Target, a bacterial UPF0225 protein (IPG46_13090): MSSAGTGRGVIRPATAATCPCESGVAYSRCCRAYHLGTANAPTAGALMRSRYTAYVKRLAPYLHRTWHPDTRPNRLELDASPRWRGLTIIRSELGGADDETGVVEFVARYDGGALHETSDFVRLGSDDRRWVYLRAQPK

Starting design, an 81-residue minibinder: QNLSYEDFLKILAEVKELFEKLSKELSREEFLEAVKKFSEEQGIGGYEDFKEQVDPNEAFEDVVEDAVLFAAHRLWEKLNQ

Predicted structure:
């Protein structure tokens, strides 16, 4: 896609792509801290975005750590995952800093289709009280 | 064999130290070739998929961090086999 440039004499650097989760912010300022383990996602919504991006980047340890042990599959098959093309958050219920549970409804798009899910999130543990993914609600 | 998340963080730190040192001596293209060689030497797969996901407009420092995540993740998976 071409468009008329306006940067006469000075070429503005191209902007880095935004985080795959479509927050509008670069990955380095969005999900990367959570993936590096230097911070926990502060809300269920942030966790949802970070887990989506972990699927895009195939970060199995992060997905494992942020999956409730009672519902986590024995093995993650990330090589069989589709190529994810985008995320739209439809709604969130609870999941804030003072909440113990959260619900996020979203659409994750891929080549040839989309996953529409309403997901439950809960706090895990007594020490860090991190958000984890619990389950998809039945459709 | 049954590596924990804490073991992953140790692997991540070691790979980060190595790749950051390489990035100070190499161009972006040379660095990516070094990551490919590292993958081959360590017997981990997925380099071509990682390479396809590199944004040409991404800052070099961010490419390095993404490579660290790629390599550490694949090493953790291999060592858990």
């Amino acid at each position: 896609m071409s468009s008329a440039g306006t940067g006469r004499g000075v070429i503005r650097p191209a902007t880095a792509a935004t985080c795959p989760c479509e927050s509008g912010v670069a990955y380095s300022r969005c999900c990367r801290a959570y993936h590096l383990g230097t911070a926990n996602a502060p809300t269920a919504g942030a966790l949802m975005r970070s887990r989506y991006t972990a699927y895009v980047k195939r970060l199995a340890p992060y997905l494992h750590r942020t999956w409730h042990p009672d519902t986590r599959p024995n093995r993650l098959e990330l090589d069989a995952s589709p190529r994810w093309r985008g995320l739209t958050i439809i709604r969130s219920e609870l999941g804030g800093a003072d909440d113990e549970t959260g619900v996020v409804e979203f659409v994750a798009r891929y080549d040839g289709g989309a996953l529409h899910e309403t997901s439950d999130f809960v706090r895990l543990g007594s020490d860090d009280r991190r958000w984890v993914y619990l389950r998809a609600q039945p459709k | 064999q049954n590596l924990s998340y804490e073991d992953f963080l140790k692997i991540l730190a070691e790979v980060k130290e190595l790749f950051e040192k390489l990035s100070k001596e190499l161009s972006r293209e040379e660095f990516l070739e070094a990551v490919k060689k590292f993958s081959e030497e360590q017997g981990i797969g997925g380099y071509e998929d990682f390479k396809e996901q590199v944004d040409p407009n991404e800052a070099f420092e961010d490419v390095v961090e993404d490579a660290v995540l790629f390599a550490a993740h694949r090493l953790w998976e291999k060592l858990n086999q």

The site on the target combined nonpolar patches, around Leu36 and Pro61, with basic residues such as Arg32, Lys57 and Arg58. The binder laid its fourth helix across this surface, with further contacts from helices 1 and 3, while the loop before helix 4 met the target's Ala14 and Ala17.

All structures and binding changes here were computed, not measured, and reflect how a structure prediction model rated each variant's interface. Each round mutated the incumbent, the best binder up to that point.

## Round 1: positions 57 and 73

Asn57→Ser changed a loop residue that rested on the target's Ala14. It came with His73→Asn in helix 4, where the histidine lay against the target's Arg58, Leu59 and Pro61 and hydrogen-bonded to the Arg58 backbone. The variant gained a great deal of predicted affinity and became the incumbent.

Ser57 made no lasting contact. Asn73 kept Leu59 and Pro61, and the binder's Glu77 formed a salt bridge with the target's Arg58, although its Glu52 lost one with Arg83. A smaller residue at 73 may have let the helix settle better, but the two mutations could not be credited separately.

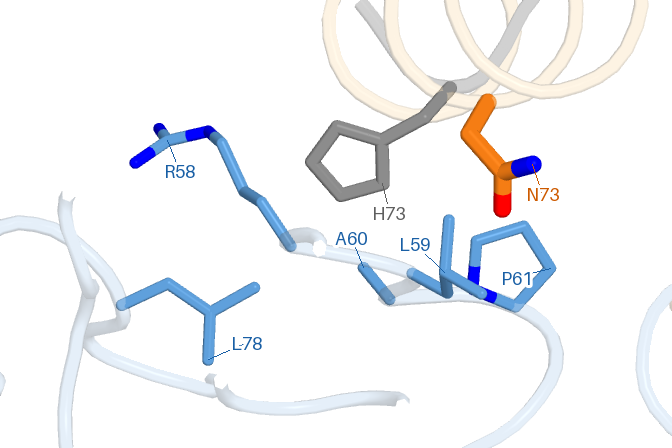
His73→Asn beside the target's Arg58, Leu59 and Pro61, with the old side chain gray, the new one orange and target residues blue. The close-ups each come from a single predicted structure, whose polar contacts are dashed; the discussion ignores those that don't recur across predictions.

## Round 2: positions 53 and 74

Gln53→Asp replaced a helix 3 residue that hydrogen-bonded to the target's Lys57, and Arg74→Ala removed a helix 4 charge close to the target's like-charged Arg58. The pair was predicted to be binding-neutral, and the incumbent stayed.

Neither new residue held on to the target. The binder shifted, losing Glu77's salt bridge while Asn73 found the backbone of the target's Arg58, so gains and losses may have cancelled.

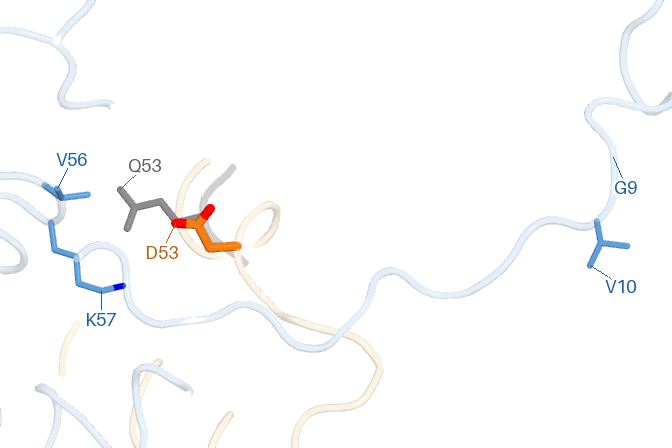
Gln53→Asp near the target's Val56 and Lys57.

## Round 3: position 76

Trp76→Lys replaced an indole ring in helix 4 that covered the target's Ala60 and Pro61. Predicted binding strength seemed lower than for the incumbent, and the tryptophan was kept.

The lysine only grazed Pro61, and the binder moved, bringing its N-terminus against the target. Aromatic rings stack well on proline, and a flexible, charged chain was probably a poor substitute.

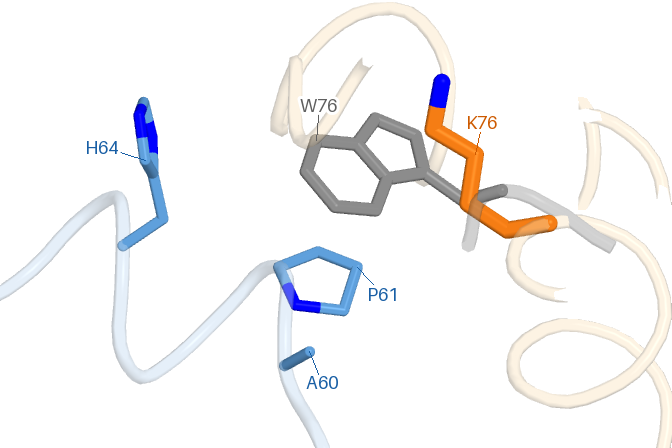
Trp76→Lys with the target's Ala60, Pro61 and His64.

## Round 4: position 12

Leu12→Gly removed a helix 1 side chain that packed against the target's Leu36. Its computed effect on binding was negative, so Leu12 stayed.

Glycine made no steady contact. The likely cost was the lost hydrophobic pairing, though glycine's flexibility could also have weakened the helix.

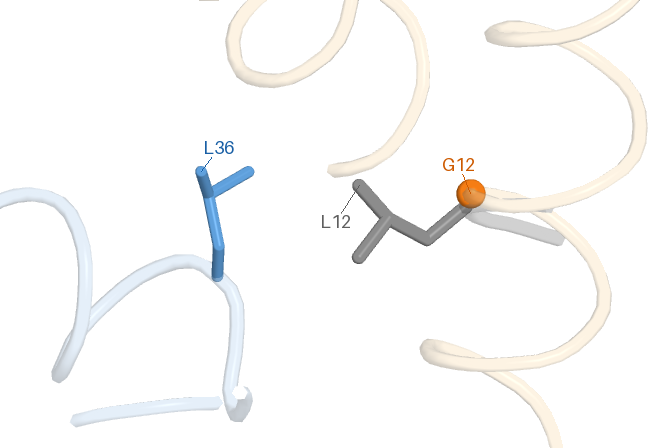
Leu12→Gly opposite the target's Leu36.

## Round 5: positions 57 and 66

Ser57→Asn restored the original loop residue where serine had no stable partner. Asp66→Asn neutralized a helix 4 residue that touched the target's Tyr27 and formed a salt bridge with its Arg32. Applied to the incumbent, the pair favored predicted binding, and both were carried forward.

Asn57 lay against the target's Ala14 and Thr15, hydrogen-bonding to the Thr15 backbone. Asn66 kept Tyr27 and hydrogen-bonded to Arg32, while the binder's Glu65 reached Leu36. With the acidic Asp62 and Glu65 nearby on the binder, a neutral partner for Arg32 may have sufficed, but either mutation could have supplied the gain.

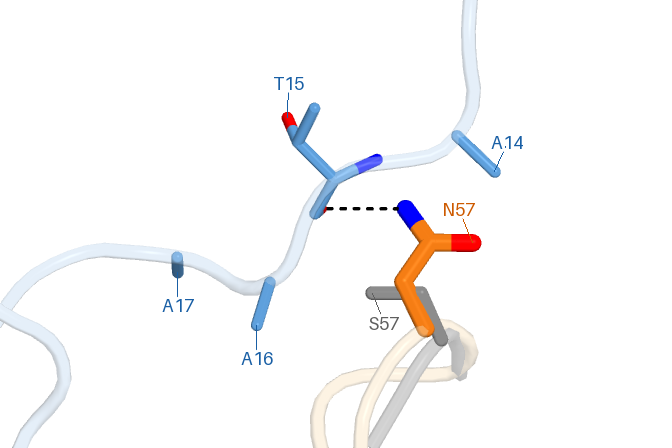
Ser57→Asn beside the target's Ala14 to Ala17.

## Round 6: position 74

Arg74→Glu reversed the charge of a residue lying against the target's Arg58. The variant lost predicted affinity and was set aside.

Despite its complementary charge, Glu74 made no steady contact, and the binder's Leu69 and Asn73 slipped off the target's Arg32 and Pro61, respectively. Since alanine had been tolerated here in round 2, the added acid may have been the trouble, perhaps because it sat a helical turn from the binder's Glu77.

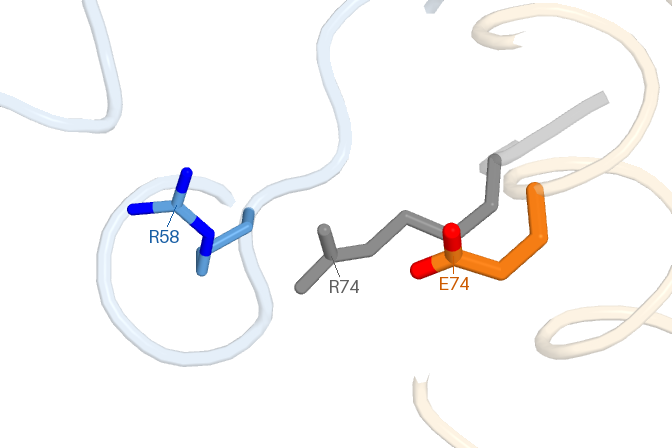
Arg74→Glu near the target's Arg58.

## Round 7: positions 18 and 42

Leu18→Glu in helix 1 and Gln42→Lys in helix 2 changed residues with no regular target contact. Together they were binding-neutral in the prediction, and neither was kept.

The new residues also stayed clear of the target. The binder's Asn57 lost its hydrogen bond to the Thr15 backbone, suggesting that this bond mattered little.

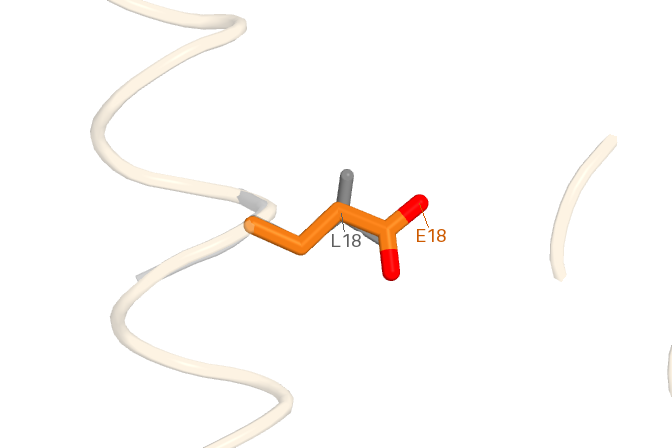
Leu18→Glu, with no target residue close enough to be drawn.

## Round 8: positions 58 and 74

Glu58→Asp shortened a loop residue that brushed the target's Ala16, and Arg74→Lys changed the basic residue lying against the target's Arg58. Modelled binding strength seemed far lower than for the incumbent, which was retained.

Asp58 just reached the target's Ala17, and Lys74 had no steady partner. The binder's Asp55 and Asn57 lost their hydrogen bonds to the backbone of Ala17 and Thr15. The aspartate may have disturbed the binder's loop, but it was not tested alone, and these contacts did not fully explain so large a drop.

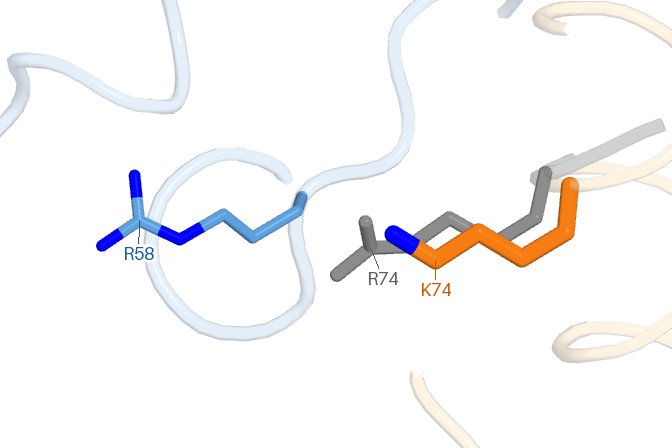
Arg74→Lys beside the target's Arg58.

## Round 9: position 73

Asn73→Ser further shrank the residue sitting on the target's Leu59 and Pro61. The predicted effect on binding was positive, and this variant became the incumbent.

Ser73 kept both contacts. The binder's Trp76 now also reached the target's His64, while its Leu69 left Tyr27. A small side chain probably let this end of helix 4 fit more closely, in keeping with the change from histidine in round 1.

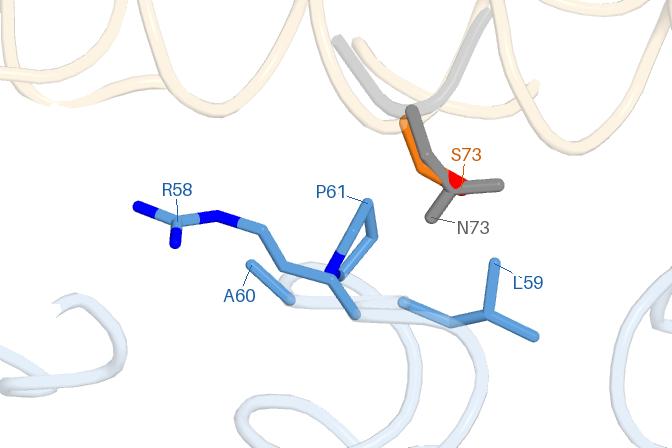
Asn73→Ser against the target's Leu59 and Pro61.

## Round 10: positions 74 and 77

Arg74→Glu was paired with Glu77→Gln, both in helix 4. The arginine lay against the target's Arg58, while the glutamate formed a salt bridge with Arg58 and touched Ala60. Applied to the incumbent, the pair was computed to be binding-neutral and was not adopted.

Glu74 took over the salt bridge, and Gln77 kept Ala60 and hydrogen-bonded to the backbone of the target's Leu76. Moving the acid may have been easier to accommodate than adding one, as in round 6, although the incumbent had also changed since then.

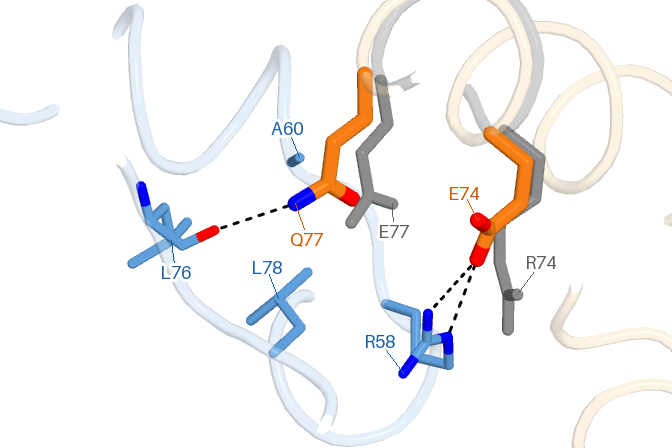
Arg74→Glu and Glu77→Gln with the target's Arg58, Ala60 and Leu76.

## Round 11: position 55

Asp55→Met replaced a loop residue that touched the target's Ala16 and Ala17 and hydrogen-bonded to the Ala17 backbone. The variant kept its predicted affinity, leaving the incumbent in place.

Met55 retained only the packing on Ala17. Either the hydrogen bond was worth little, or nonpolar contact made up for it.

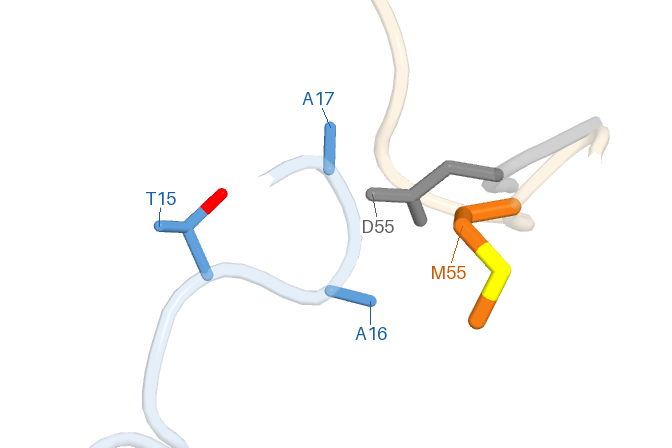
Asp55→Met near the target's Ala16 and Ala17.

## Round 12: positions 53 and 74

Gln53→Leu removed the amide bonded to the target's Lys57, and Arg74→Val shortened the residue beside the target's Arg58. The combination was modelled as binding-neutral and went no further.

Leu53 lay against the target's Val56 and Lys57, and Val74 scarcely reached Arg58. As in round 2, neither original side chain appeared essential.

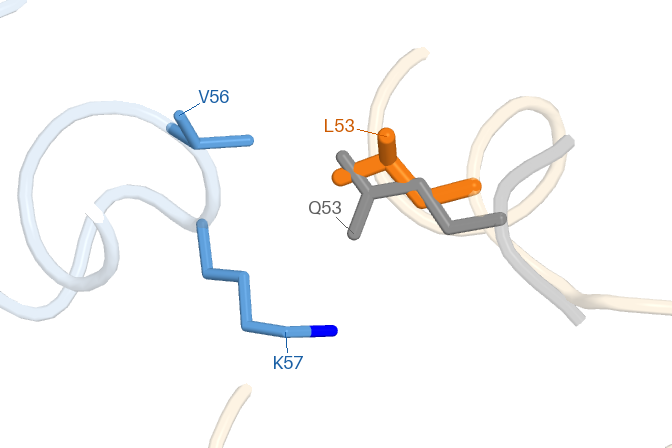
Gln53→Leu beside the target's Val56 and Lys57.

## Round 13: positions 58 and 77

Glu58→Ser trimmed the loop residue that brushed the target's Ala16. Glu77→Arg reversed the charge that paired with the target's Arg58. Predicted binding strength seemed level with the incumbent's, and neither mutation was kept.

Ser58 had no steady contact. Arg77 still touched Ala60, and both it and the binder's Arg74 formed salt bridges with the target's Asp79. With both charges available on the target, this edge apparently allowed alternative pairings.

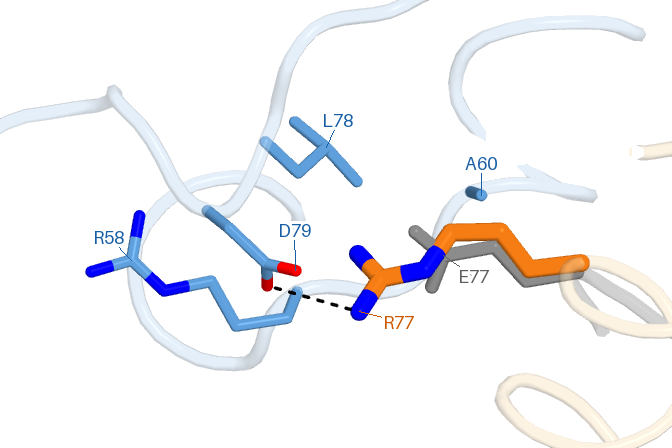
Glu77→Arg among the target's Arg58, Ala60 and Asp79.

## Round 14: position 53

Gln53→Lys put a positive charge in place of the hydrogen-bond partner of the target's Lys57. The expected effect on binding was neutral, so Gln53 stayed.

Lys53 made only a glancing contact with the target's Val56. Acidic, nonpolar and basic residues had now all been tolerated here, suggesting a peripheral position.

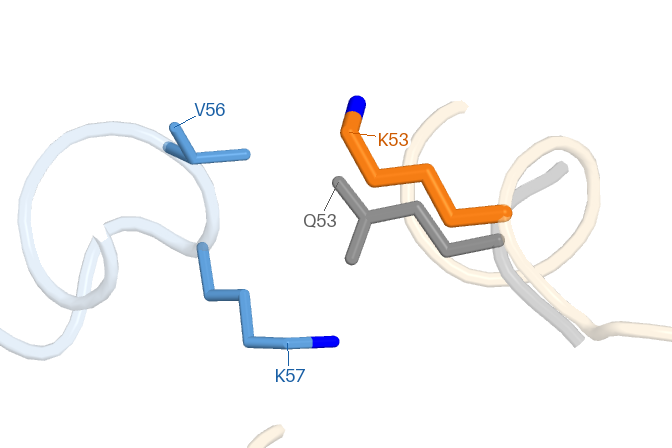
Gln53→Lys near the target's Val56 and Lys57.

## Round 15: position 74

Arg74→Lys, this time alone, altered the residue lying against the target's Arg58. Applied to the incumbent, it was binding-neutral in the model and was not retained.

Lys74 formed a salt bridge with the target's Asp79, perhaps offsetting the one that the binder's Glu77 lost with Arg58. This cast suspicion on Glu58→Asp, or on the combination, in round 8, though that round had used an earlier incumbent.

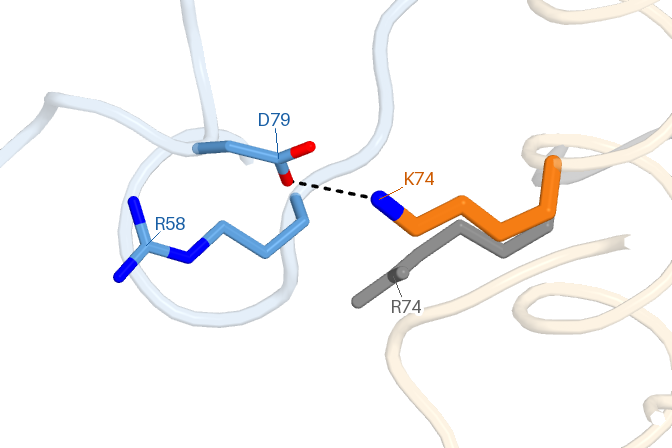
Arg74→Lys with the target's Arg58 and Asp79.

## Round 16: position 77

Glu77→Gln removed the charge from a residue that paired with the target's Arg58 and rested on Ala60. The variant held its computed affinity, and the incumbent stood.

Gln77 stayed on Ala60, while the binder's Arg74 left Arg58 for the target's Asp79. Again, one salt bridge seemed able to replace another.

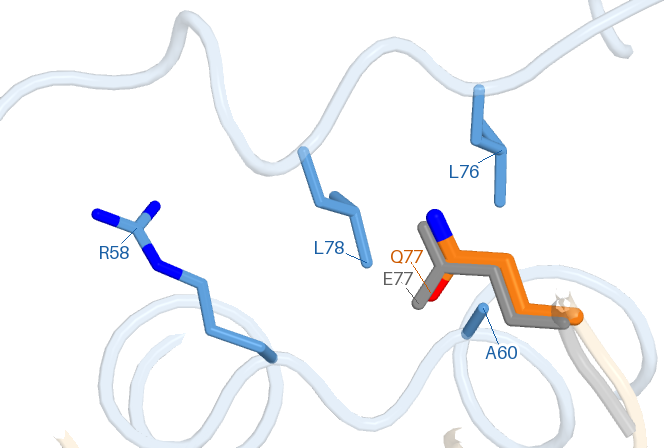
Glu77→Gln near the target's Arg58 and Ala60.

## Round 17: positions 55 and 58

Asp55→Glu lengthened the loop residue bonded to the target's Ala17 backbone, and Glu58→Ser shortened the one skimming its Ala16. The pair was predicted to be binding-neutral and was left behind.

Glu55 touched Ala17 without the hydrogen bond, and Ser58 found no lasting partner. Serine had now been tolerated twice at 58, so the glutamate's light contact was probably dispensable.

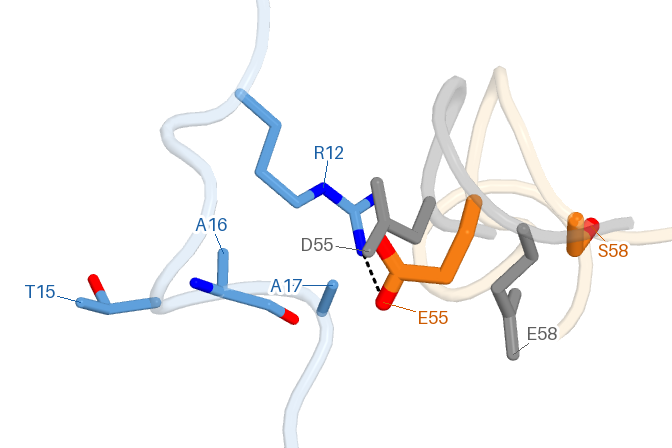
Asp55→Glu and Glu58→Ser beside the target's Thr15, Ala16 and Ala17.

## Round 18: positions 55 and 57

Asp55→Asn and Asn57→Asp swapped the loop residues that hydrogen-bonded to the target's backbone at Ala17 and Thr15, respectively. Modelled binding strength seemed level with that of the incumbent, which remained.

Both bonds disappeared, leaving only faint contacts along the target's Ala14 to Ala17. This loop therefore seemed to contribute little, and loss of the same bonds was unlikely to account for round 8 by itself.

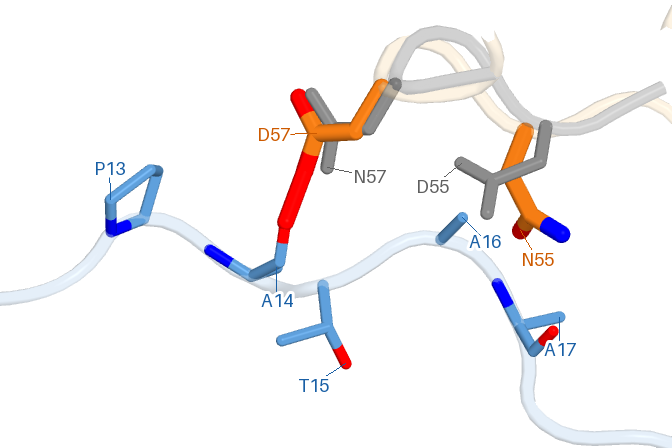
Asp55→Asn and Asn57→Asp along the target's Pro13 to Ala17.

## Round 19: positions 17 and 49

Glu17→Lys in helix 1 and Asp49→Glu in helix 3 changed residues that made no consistent target contact. Their predicted effect on binding was neutral, and neither was adopted.

Both replacements also stayed off the target, which probably explained the lack of change.

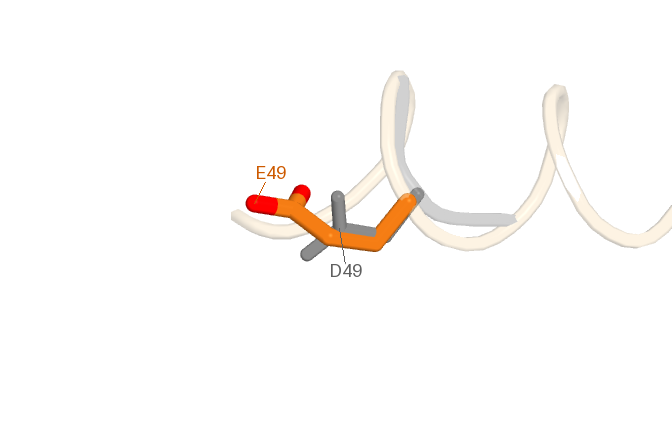
Asp49→Glu, with no target residue near enough to be drawn.

## The resulting design and its interface

The best design overall came from round 9. It differed from the start only by Asp66→Asn and His73→Ser, yet its predicted binding was far better, with a confidently modelled interface.

Final sequence: QNLSYEDFLKILAEVKELFEKLSKELSREEFLEAVKKFSEEQGIGGYEDFKEQVDPNEAFEDVVENAVLFAASRLWEKLNQ

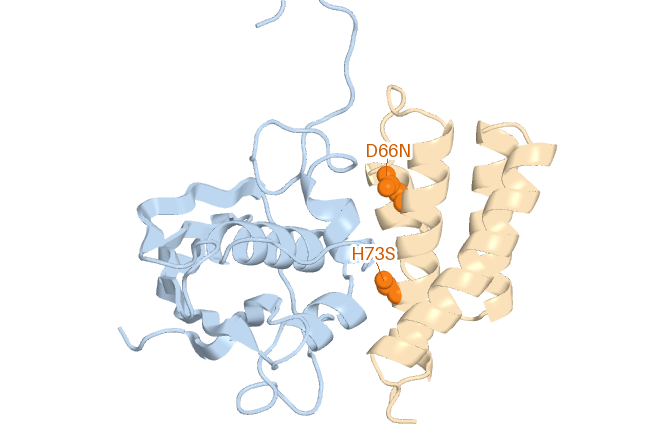
The whole final complex, with the target pale blue, the binder pale orange and the side chains that differ from the start as orange spheres.

The predictions favored a binder that covered the target's nonpolar patches closely. That meant a large aromatic at 76 over the target's Ala60, Pro61 and His64, a small residue at 73 against Leu59 and Pro61, and a hydrophobic side chain at 12 against Leu36. The binder's Phe8 and Leu69 added to this packing but were never mutated.

Around the target's Arg32, the favored arrangement was acids at binder positions 62 and 65, also never varied, and a neutral amide at 66, whose benefit was not separated from that of restoring Asn57. Binder positions 53, 55, 57, 74 and 77 were more forgiving, and exchanging their salt bridges or hydrogen bonds generally left predicted binding unchanged.

The predictions argued against lysine at 76, glycine at 12 and glutamate at 74 while Glu77 remained. Less certainly, they also disfavored a bulky residue at 73 and aspartate at 58, at least alongside Lys74.